User: One face of this target has a tryptophan on a strand, with charged residues nearby and a proline-rich loop further along. The target is an archaeal HicB family antitoxin, the antitoxin half of a type II toxin-antitoxin system. The binder is a 68-residue minibinder. I want to know which substitutions suit this site, taking each round against the best design so far, the parent sequence.
Target: MSDGDPTERSSTDPDLPAGWTVWNDEPEGRRILAYRPDVFDGDEFPPACMPTLYVAAGAPNRPASEAEYGTTRVWRVEFFLEPEVELVPARTYDTREEAVAGARELAAEFARGELDYRGAYQVPREEYFDELDELTGE
Starting binder, the first parent sequence: GLMSLEELERAMDNGLTEDDVDELIEVLRQFGVSDEEIEEIMSIDDDNYADRLARKAERYYWYYKNRR

Predicted complex (target, then binder):
């Protein structure tokens, strides 16, 4: 029987580092990874602080006269801890495949505790940082 | 009504128009983003401010409306 799963469900990707799940994956489009949605579920920590990786091609600003001239789409990987808190500067890639691999590398670095989430904040988030230390320090 | 997440993502894929920008501003307002923050994004000359508005709106959708 080769029917398997015709669509993704909980979006488990065998190449993802521990704690990461796929929230959205369009075959030629965007891919969104979320870290430990079981922890950031509104009980102790809100979903609004769930670490999330976004893979997408950039959309040009399109005044009618400029949009088609010389435009080449660039793929971006963005890593946010909150809607307004970017963990690392956005990274750019020539292809979606490269961006997907780059997102996987960032996800792995985060899961290993190698990224400085304290440095992303101007004010202390001590309970949040302690939770991230625990999740990524294992 | 307001642009849905699916409409937003389609607009980002096809190229954002001035009408899309007007809708993005309203989406961000409904998520509580201040007019000052929106104006700051739009004041960046020669940059893809529409793309920045769209990516911010998409993050708010994913963080607040599309978790289920």
């Amino acid at each position: 029987m080769s029917d398997g799963d015709p669509t993704e469900r909980s979006s488990t990707d065998p190449d993802l580092p521990a704690g990461w799940t796929v929230w959205n994956d369009e075959p030629e489009g965007r891919r969104i990874l979320a870290y430990r949605p079981d922890v950031f579920d509104g009980d102790e920590f809100p979903p609004a602080c769930m670490p999330t990786l976004y893979v997408a091609a950039g959309a040009p600003n399109r005044p009618a006269s400029e949009a088609e001239y010389g435009t080449t789409r660039v793929w971006r990987v963005e890593f946010f801890l909150e809607p307004e808190v970017e963990l690392v500067p956005a990274r750019t890639y020539d292809t979606r495949e490269e961006a997907v691999a780059g997102a996987r590398e960032l996800a792995a670095e985060f899961a290993r505790g190698e990224l400085d989430y304290r440095g992303a904040y101007q004010v202390p988030r001590e309970e949040y940082f302690d939770e991230l230390d625990e999740l990524t320090g294992e | 009504g307001l642009m849905s997440l699916e409409e937003l993502e389609r607009a980002m894929d096809n190229g954002l128009t001035e009408d899309d920008v007007d809708e993005l501003i309203e989406v961000l307002r409904q998520f509580g983003v201040s007019d000052e923050e929106i104006e700051e994004i739009m004041s960046i000359d020669d940059d893809n401010y529409a793309d920045r508005l769209a990516r911010k709106a998409e993050r708010y959708y994913w963080y607040y409306k599309n978790r289920r």

Reply: That tryptophan is Trp23, and the binder's Trp62 packs against it. Everything here is computed, not measured: the structures are models, and each change in binding reflects how favorably a structure predictor rates that variant's interface. Whether any of these designs really binds is unknown.

User: Start with Glu9 in the binder's first helix. Would the Glu9 to Lys variant bind the target less well than the parent sequence?

Reply: No, it is predicted to bind about as well, so the parent sequence stays. Glu9 forms a salt bridge with the target's Arg30, and its backbone hydrogen-bonds to the same residue, but it also sits near the like-charged Glu26 of the target. Lys9 gives up both bonds to Arg30, still packs against it, and pairs with Glu26 instead. One charge pairing probably makes up for the other.

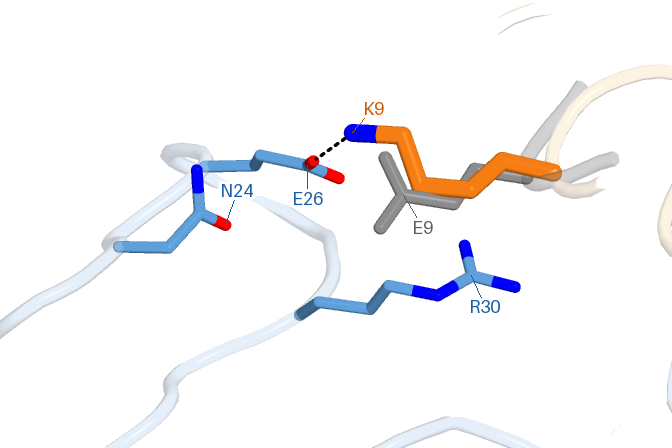
Glu9 to Lys in the binder, old side chain gray and new one orange, with the target's Asn24, Glu26 and Arg30 in blue. The close-ups each come from a single predicted structure, whose polar contacts are dashed; the discussion ignores those that don't recur across predictions.

User: Now the far end of the last helix. Should Tyr63 to Arg, together with Arg67 to Met in the tail, go into the affinity-maturation round?

Reply: Yes, the pair is predicted to improve binding, and it becomes the new parent sequence. Tyr63 already packs on the target's Pro47, Ala48, Met50, Glu82 and Pro83. Arg63 keeps those contacts, adds a side-chain hydrogen bond to the backbone of Ala48, and bonds to Tyr54 in place of Thr52. Met67 rests on Pro47, as Arg67 did. Arginine's positive charge may suit a spot beside Glu82, but the binder also shifts in the model, and the two substitutions can't be separated.

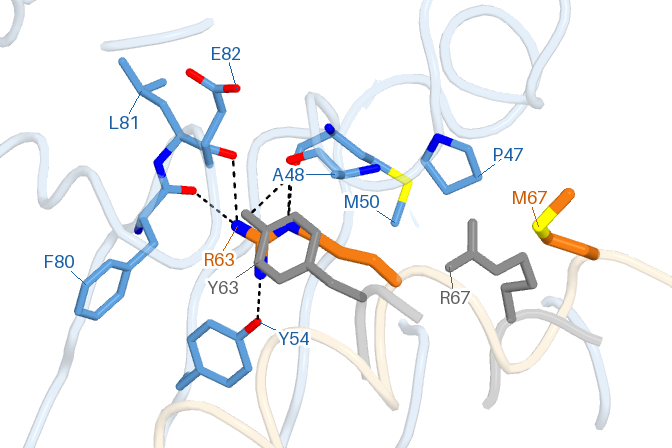
Tyr63 to Arg and Arg67 to Met, with the target's Pro47, Ala48, Met50, Tyr54, Phe80, Leu81 and Glu82.

User: Weaker or stronger: the binder with Asn14 to His and Asn48 to His, one at the end of the first helix and one in a loop?

Reply: Weaker, by prediction, so the parent sequence stays. Asn14 only grazes the target's Ser65, and His14 has no lasting contact. Asn48 does more: its side chain hydrogen-bonds to the backbone of the target's Asn61 and packs on Pro63, whereas His48 merely brushes Asn61. The lost contacts at 48 are a likely cause, though the round doesn't isolate them.

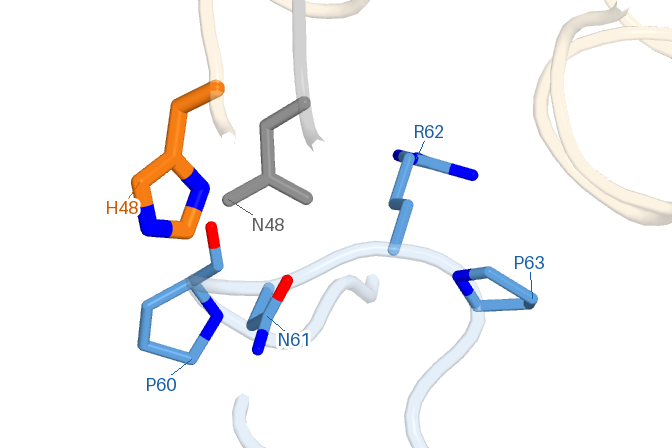
Asn48 to His, with the target's Pro60, Asn61, Arg62 and Pro63.

User: Does putting tyrosine back at 63, with Tyr64 to Asn beside it, tend to improve or spoil binding?

Reply: It seems to do neither; predicted binding is level, and the parent sequence stays. Tyr63 recovers its bond to the target's Thr52 but loses those to Tyr54 and to the backbones of Ala48 and Leu81. Asn64 no longer reaches Pro47 and Ala48, where Tyr64 packed. The contacts alone don't say why these losses cost so little.

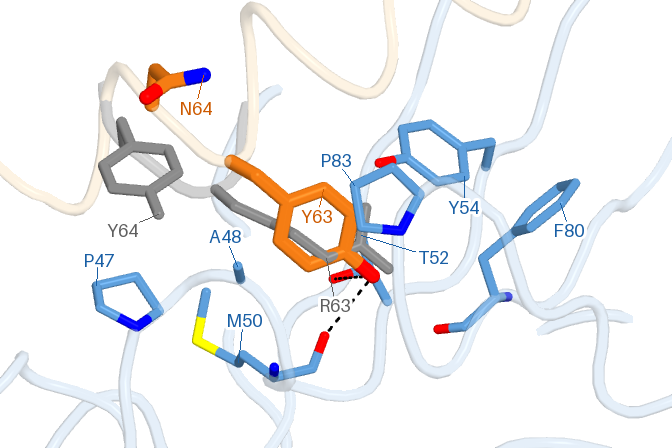
Arg63 to Tyr and Tyr64 to Asn, with the target's Pro47, Ala48, Met50, Thr52, Tyr54, Phe80 and Pro83.

User: Asp13 sits one helical turn after Glu9. Compared with the parent sequence, does Asp13 to His improve binding?

Reply: No, binding is predicted to be on a par, and the parent sequence stays. Asp13 makes a salt bridge with the target's Arg30; His13 loses it and only skims Ala64 and Ser65. Glu9 and Glu58 also pair with Arg30, which may be why one missing partner is tolerated here.

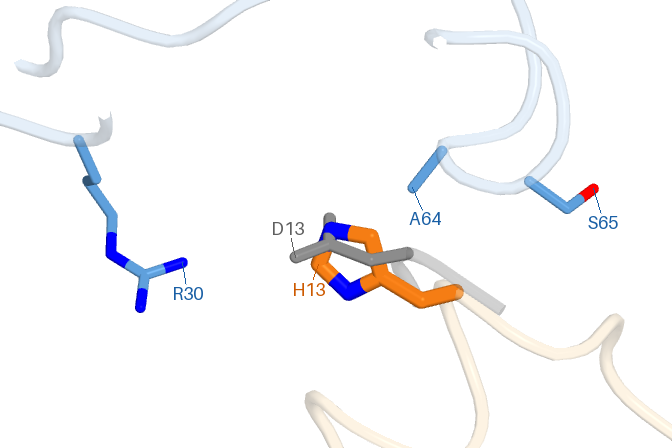
Asp13 to His, with the target's Arg30, Ala64 and Ser65.

User: Back to the tail. Would the Met67 to Gln variant bind the target less well than the parent sequence?

Reply: No, it is predicted to bind better, and Gln67 is carried forward beside Arg63. Met67 packs on the target's Pro47, while Gln67 only lightly touches Pro47 and Asp41, so its own contacts don't explain the gain. A polar side chain may simply be more at ease than methionine where so little is buried. Elsewhere, Arg63 now bonds to both Thr52 and Tyr54.

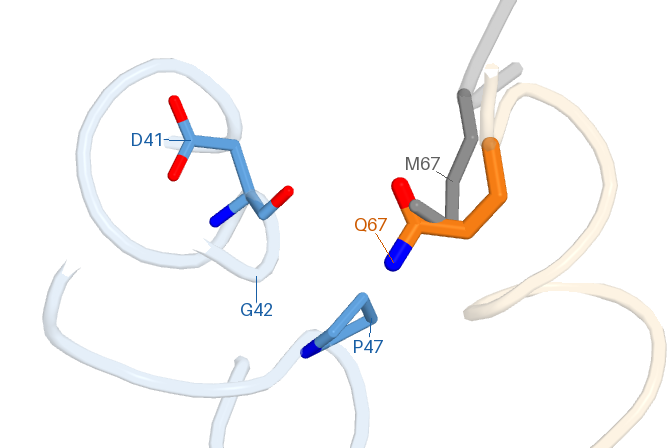
Met67 to Gln, with the target's Asp41, Gly42 and Pro47.

User: Should Arg63 to Tyr plus Gln67 to Asn go into the affinity-maturation round?

Reply: No, the pair is predicted to undermine binding severely, so the parent sequence stays. Tyr63 keeps much of the packing but loses its side-chain bonds to the target's Thr52, Tyr54, and the backbones of Ala48 and Leu81. Asn67 packs on Pro47. The binder also shifts, and Arg55 lets go of the backbones of Ala59 and Pro60, which may matter as much as either substitution.

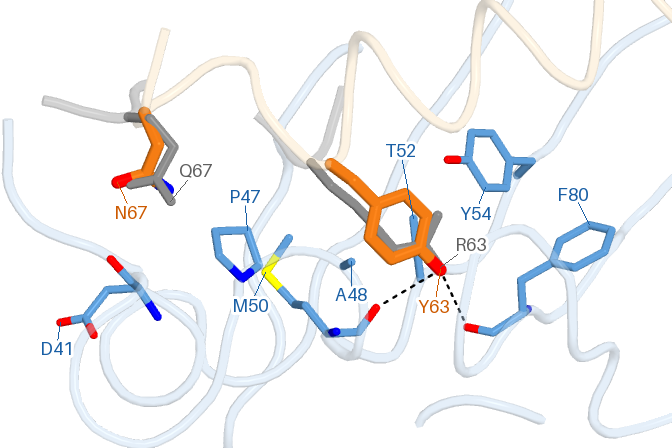
Arg63 to Tyr and Gln67 to Asn, with the target's Asp41, Pro47, Ala48, Met50, Thr52, Tyr54 and Phe80.

User: Weaker or stronger: the binder with Asp51 to Val, near the start of the last helix, and Asn66 to Gln in the tail?

Reply: Much weaker, by prediction, and the parent sequence stays. Asp51 packs on the target's Pro63, and Val51 has no steady contact. Residue 66 has none before or after. The loss at 51 is the more visible change at the substituted sites, but Asp13 also loses its salt bridge with Arg30, and the pair was not split.

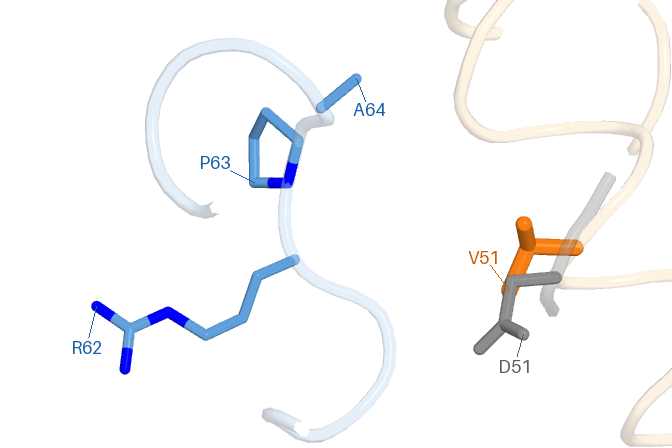
Asp51 to Val, with the target's Arg62, Pro63 and Ala64.

User: Return to 13 with a greasy side chain. Does Asp13 to Val tend to improve or spoil binding?

Reply: It is predicted to spoil it, and the parent sequence stays. As with histidine, the salt bridge to the target's Arg30 disappears, and Val13 only grazes Ser65. Valine can't offer the polarity that histidine keeps, which may be the difference, although histidine was judged with Met67 in the parent sequence. Here Arg55 also loses its salt bridge with the target's Glu78.

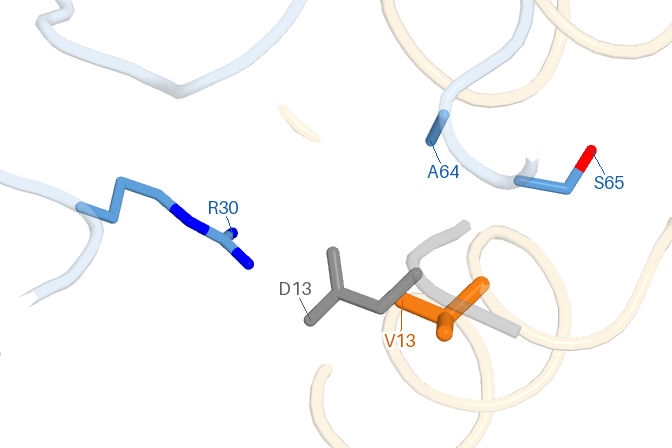
Asp13 to Val, with the target's Arg30, Ala64 and Ser65.

User: And Glu9 to Pro: compared with the parent sequence, is binding improved?

Reply: No, it is predicted to decline sharply, and the parent sequence stays. Pro9 still packs on the target's Arg30, but the salt bridge and backbone hydrogen bond are gone. Unlike Lys9, it has no charge to pair with Glu26. Proline also tends to disrupt a helix, which probably adds to the harm.

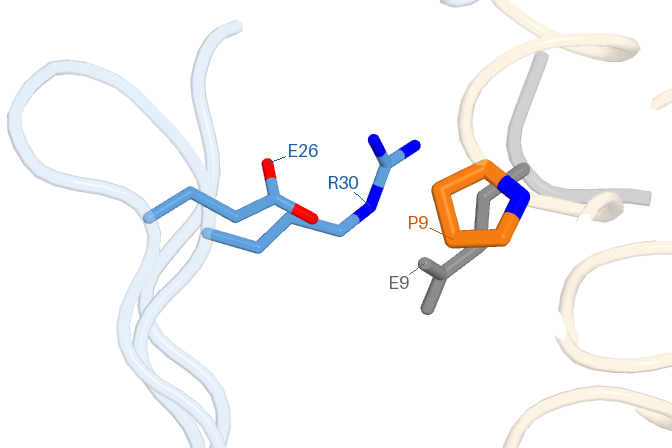
Glu9 to Pro, with the target's Glu26 and Arg30.

User: Would a variant with Asn48 to Trp and Asp51 to Leu, both facing the target's proline-rich loop, bind less well than the parent sequence?

Reply: Yes, less well by prediction, so the parent sequence stays. Trp48 packs on the target's Arg62, Pro63 and Glu66 but loses Asn48's bond to the backbone of Asn61. Leu51 packs on Arg62 and Pro63. There is more packing here, yet no gain; perhaps lost polarity outweighs added bulk, though neither substitution can be blamed alone.

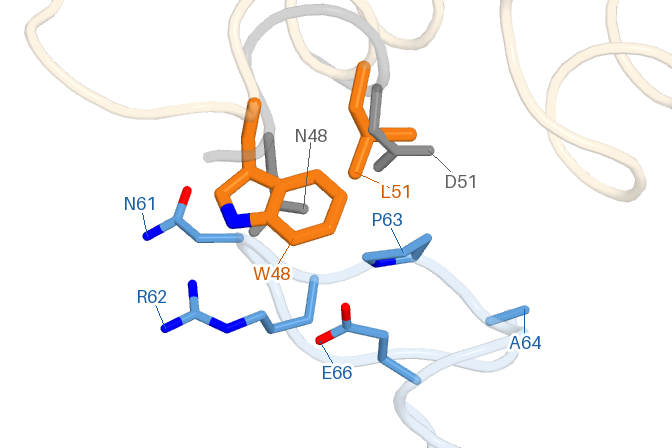
Asn48 to Trp and Asp51 to Leu, with the target's Asn61, Arg62, Pro63, Ala64 and Glu66.

User: Should Arg59 to Asn and Arg63 to Leu, both in the last helix, go into the affinity-maturation round?

Reply: No, the pair is predicted to undermine binding severely, and the parent sequence stays. Arg59 packs on the target's Tyr54, Phe80 and Pro83 and bonds to the backbone of Pro83; Arg63 bonds to Thr52, Tyr54 and several backbones. The model can't place the new variant reliably, so there are no new contacts to compare. Losing two long, charged side chains at once is a plausible cause.

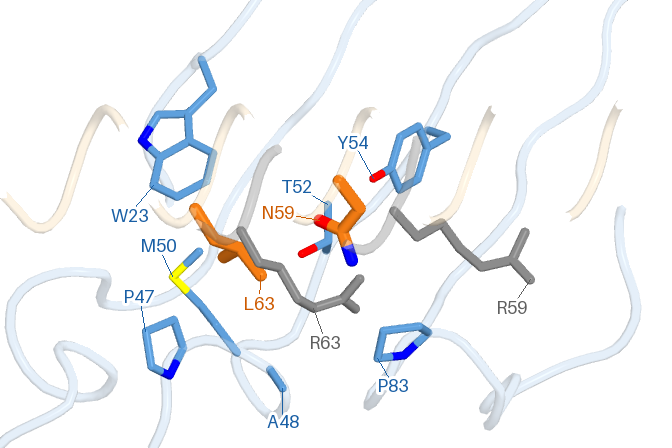
Arg59 to Asn and Arg63 to Leu, with the target's Trp23, Pro47, Ala48, Met50, Thr52, Tyr54 and Pro83.

User: Weaker or stronger: the binder with Arg63 trimmed to Ala?

Reply: Neither; predicted binding holds level, and the parent sequence stays. Ala63 only brushes the target's Pro47, Ala48 and Pro83, and every hydrogen bond from Arg63 is lost. Lys56 gains a salt bridge with the target's Glu84, which may compensate in part. Arg63's many contacts therefore look less essential than their number suggests.

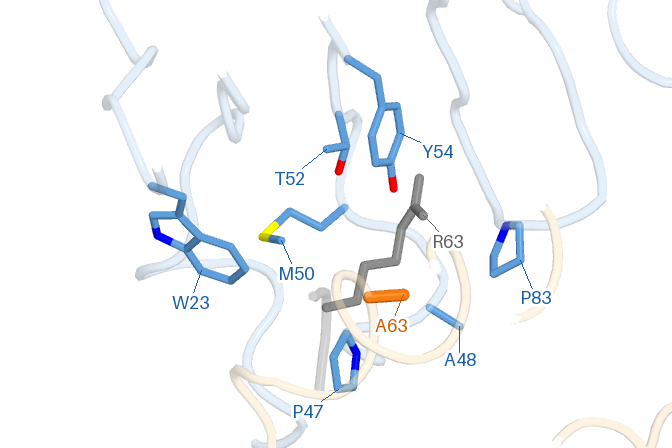
Arg63 to Ala, with the target's Trp23, Pro47, Ala48, Met50, Thr52, Tyr54 and Pro83.

User: Then take Arg63 to Tyr alone, with Gln67 kept. Does it tend to improve or spoil binding?

Reply: It is predicted to spoil it badly, and the parent sequence stays. Tyr63 retains good packing and a bond to the target's Thr52, so it touches far more than Ala63 does. Missing contacts at 63 are thus a poor explanation. The binder shifts, and Asn48 and Arg55 lose bonds to the target's loop; tyrosine's bulk may be what forces this. The earlier tyrosine that held level had Met67 and Asn64 with it.

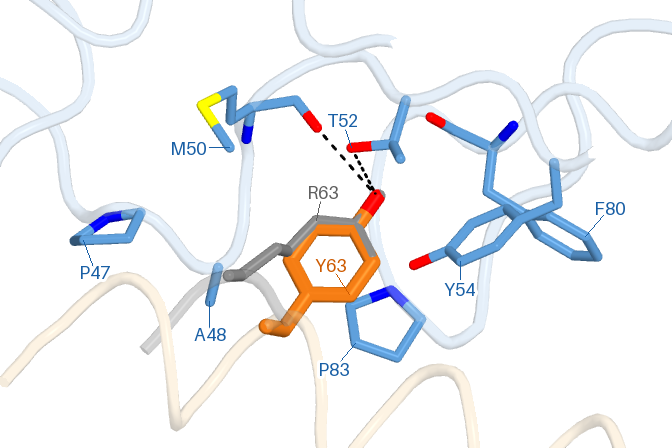
Arg63 to Tyr, with the target's Pro47, Ala48, Met50, Thr52, Tyr54, Phe80 and Pro83.

User: What about two aromatics, Asp51 to Tyr and Arg63 to Phe? Is binding improved over the parent sequence?

Reply: No, a sharp decline is predicted, and the parent sequence stays. Tyr51 packs on the target's Asn61, Arg62 and Pro63 and bonds to Arg76. Phe63 packs widely, on Phe80 and Leu81 among others, but can make none of Arg63's side-chain hydrogen bonds. The local contacts don't account for so large a loss, and the pair leaves its source open.

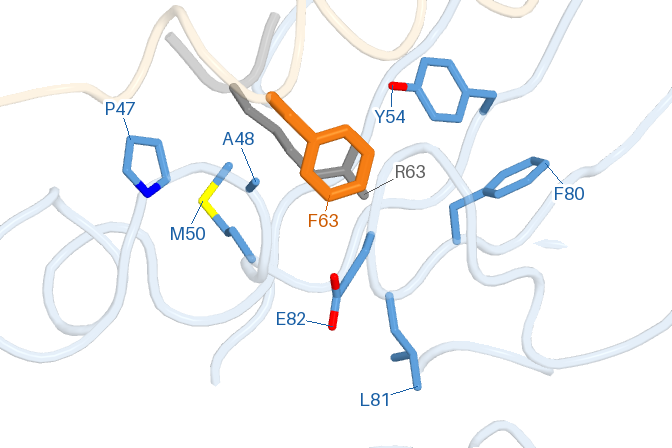
Arg63 to Phe, with the target's Pro47, Ala48, Met50, Tyr54, Phe80, Leu81 and Glu82.

User: Arg55 sits mid-interface in the last helix. Would the Arg55 to His variant bind less well than the parent sequence?

Reply: Yes, far less well by prediction, and the parent sequence stays. Arg55 has a salt bridge with the target's Glu78 and side-chain bonds to the backbones of Ala59, Pro60 and Arg62. His55 keeps only a hydrogen bond to Asn61. The shorter, less strongly charged side chain probably can't replace that network, and here one substitution carries the whole effect.

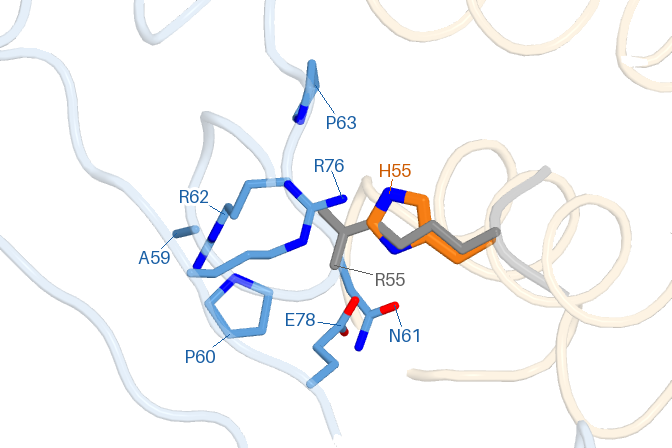
Arg55 to His, with the target's Ala59, Pro60, Asn61, Arg62, Pro63, Arg76 and Glu78.

User: Should Asn66 to Gln with Gln67 to Tyr, both in the tail, go into the affinity-maturation round?

Reply: No, the pair is predicted to weaken binding, and the parent sequence stays. Gln66 gains packing on the target's Trp23, while Tyr67 loses Gln67's light touches on Asp41 and Pro47. Glu9's backbone bond to Arg30 also goes. These changes are small, and they don't settle which substitution is at fault.

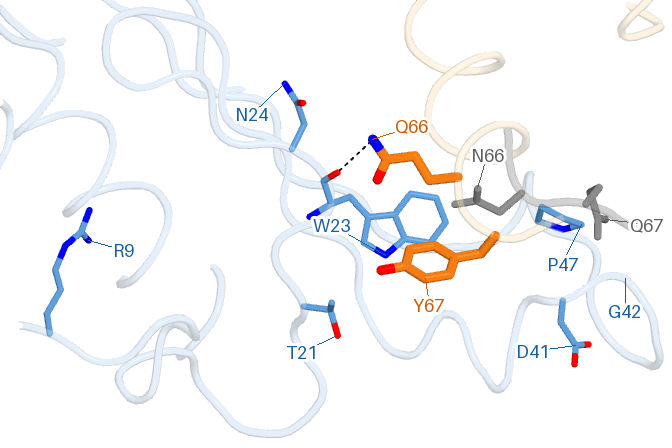
Asn66 to Gln and Gln67 to Tyr, with the target's Arg9, Thr21, Trp23, Asn24, Asp41, Gly42 and Pro47.

User: Which design is best overall, and what does this target want from a binder?

Reply: The best is the parent sequence set by Met67 to Gln. It differs from the start only by Arg63 and Gln67, and is predicted to bind far better than the start.
Final design: GLMSLEELERAMDNGLTEDDVDELIEVLRQFGVSDEEIEEIMSIDDDNYADRLARKAERYYWRYKNQR

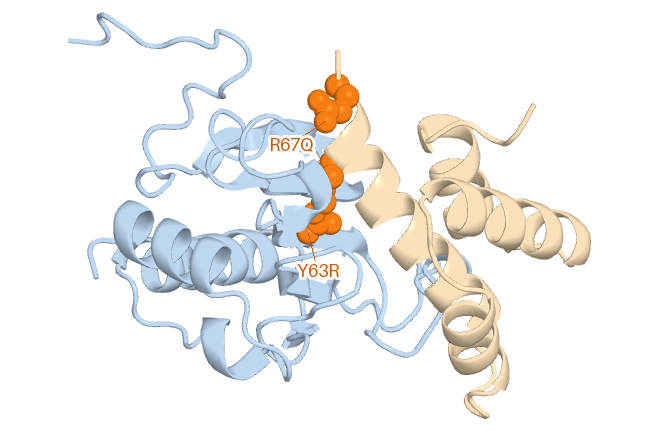
The whole modelled complex, target pale blue and binder pale orange, with the side chains that differ from the start as orange spheres.

User: And the lessons, position by position?

Reply: The predictions favor a long, positively charged arginine at 55, where it meets the target's Glu78 and the backbone of the loop at 59 to 62. This is the clearest single-position lesson.

Around the target's Arg30, they favor acidic or at least polar side chains. At 9, glutamate or lysine serves, each with an opposite charge to pair with, while proline should be avoided. At 13, aspartate is safe, histidine was tolerated in an earlier parent sequence, and valine costs binding.

Facing the target's loop near Pro63, Asn48 and Asp51 are best left alone. Every replacement tried was predicted to be worse, including bulky ones that packed more, but each came with a second substitution, so the lesson is provisional. Arg59 also looks worth keeping, on the evidence of one paired round.

At 63, arginine works and alanine matches it. With Gln67 present, tyrosine alone is harmful; phenylalanine and leucine failed only in pairs. At 67, glutamine is favored over methionine, while asparagine and tyrosine were tried only in company.

Trp62, against the target's Trp23, Asn24 and Ile32, and Glu58, paired with Arg30, were never varied. Their contacts suggest keeping a large aromatic and an acid there, but no round tests it.

Above all, more contact did not reliably mean better predicted binding. Matching charge and polarity, without forcing the binder to shift, is the safer guide.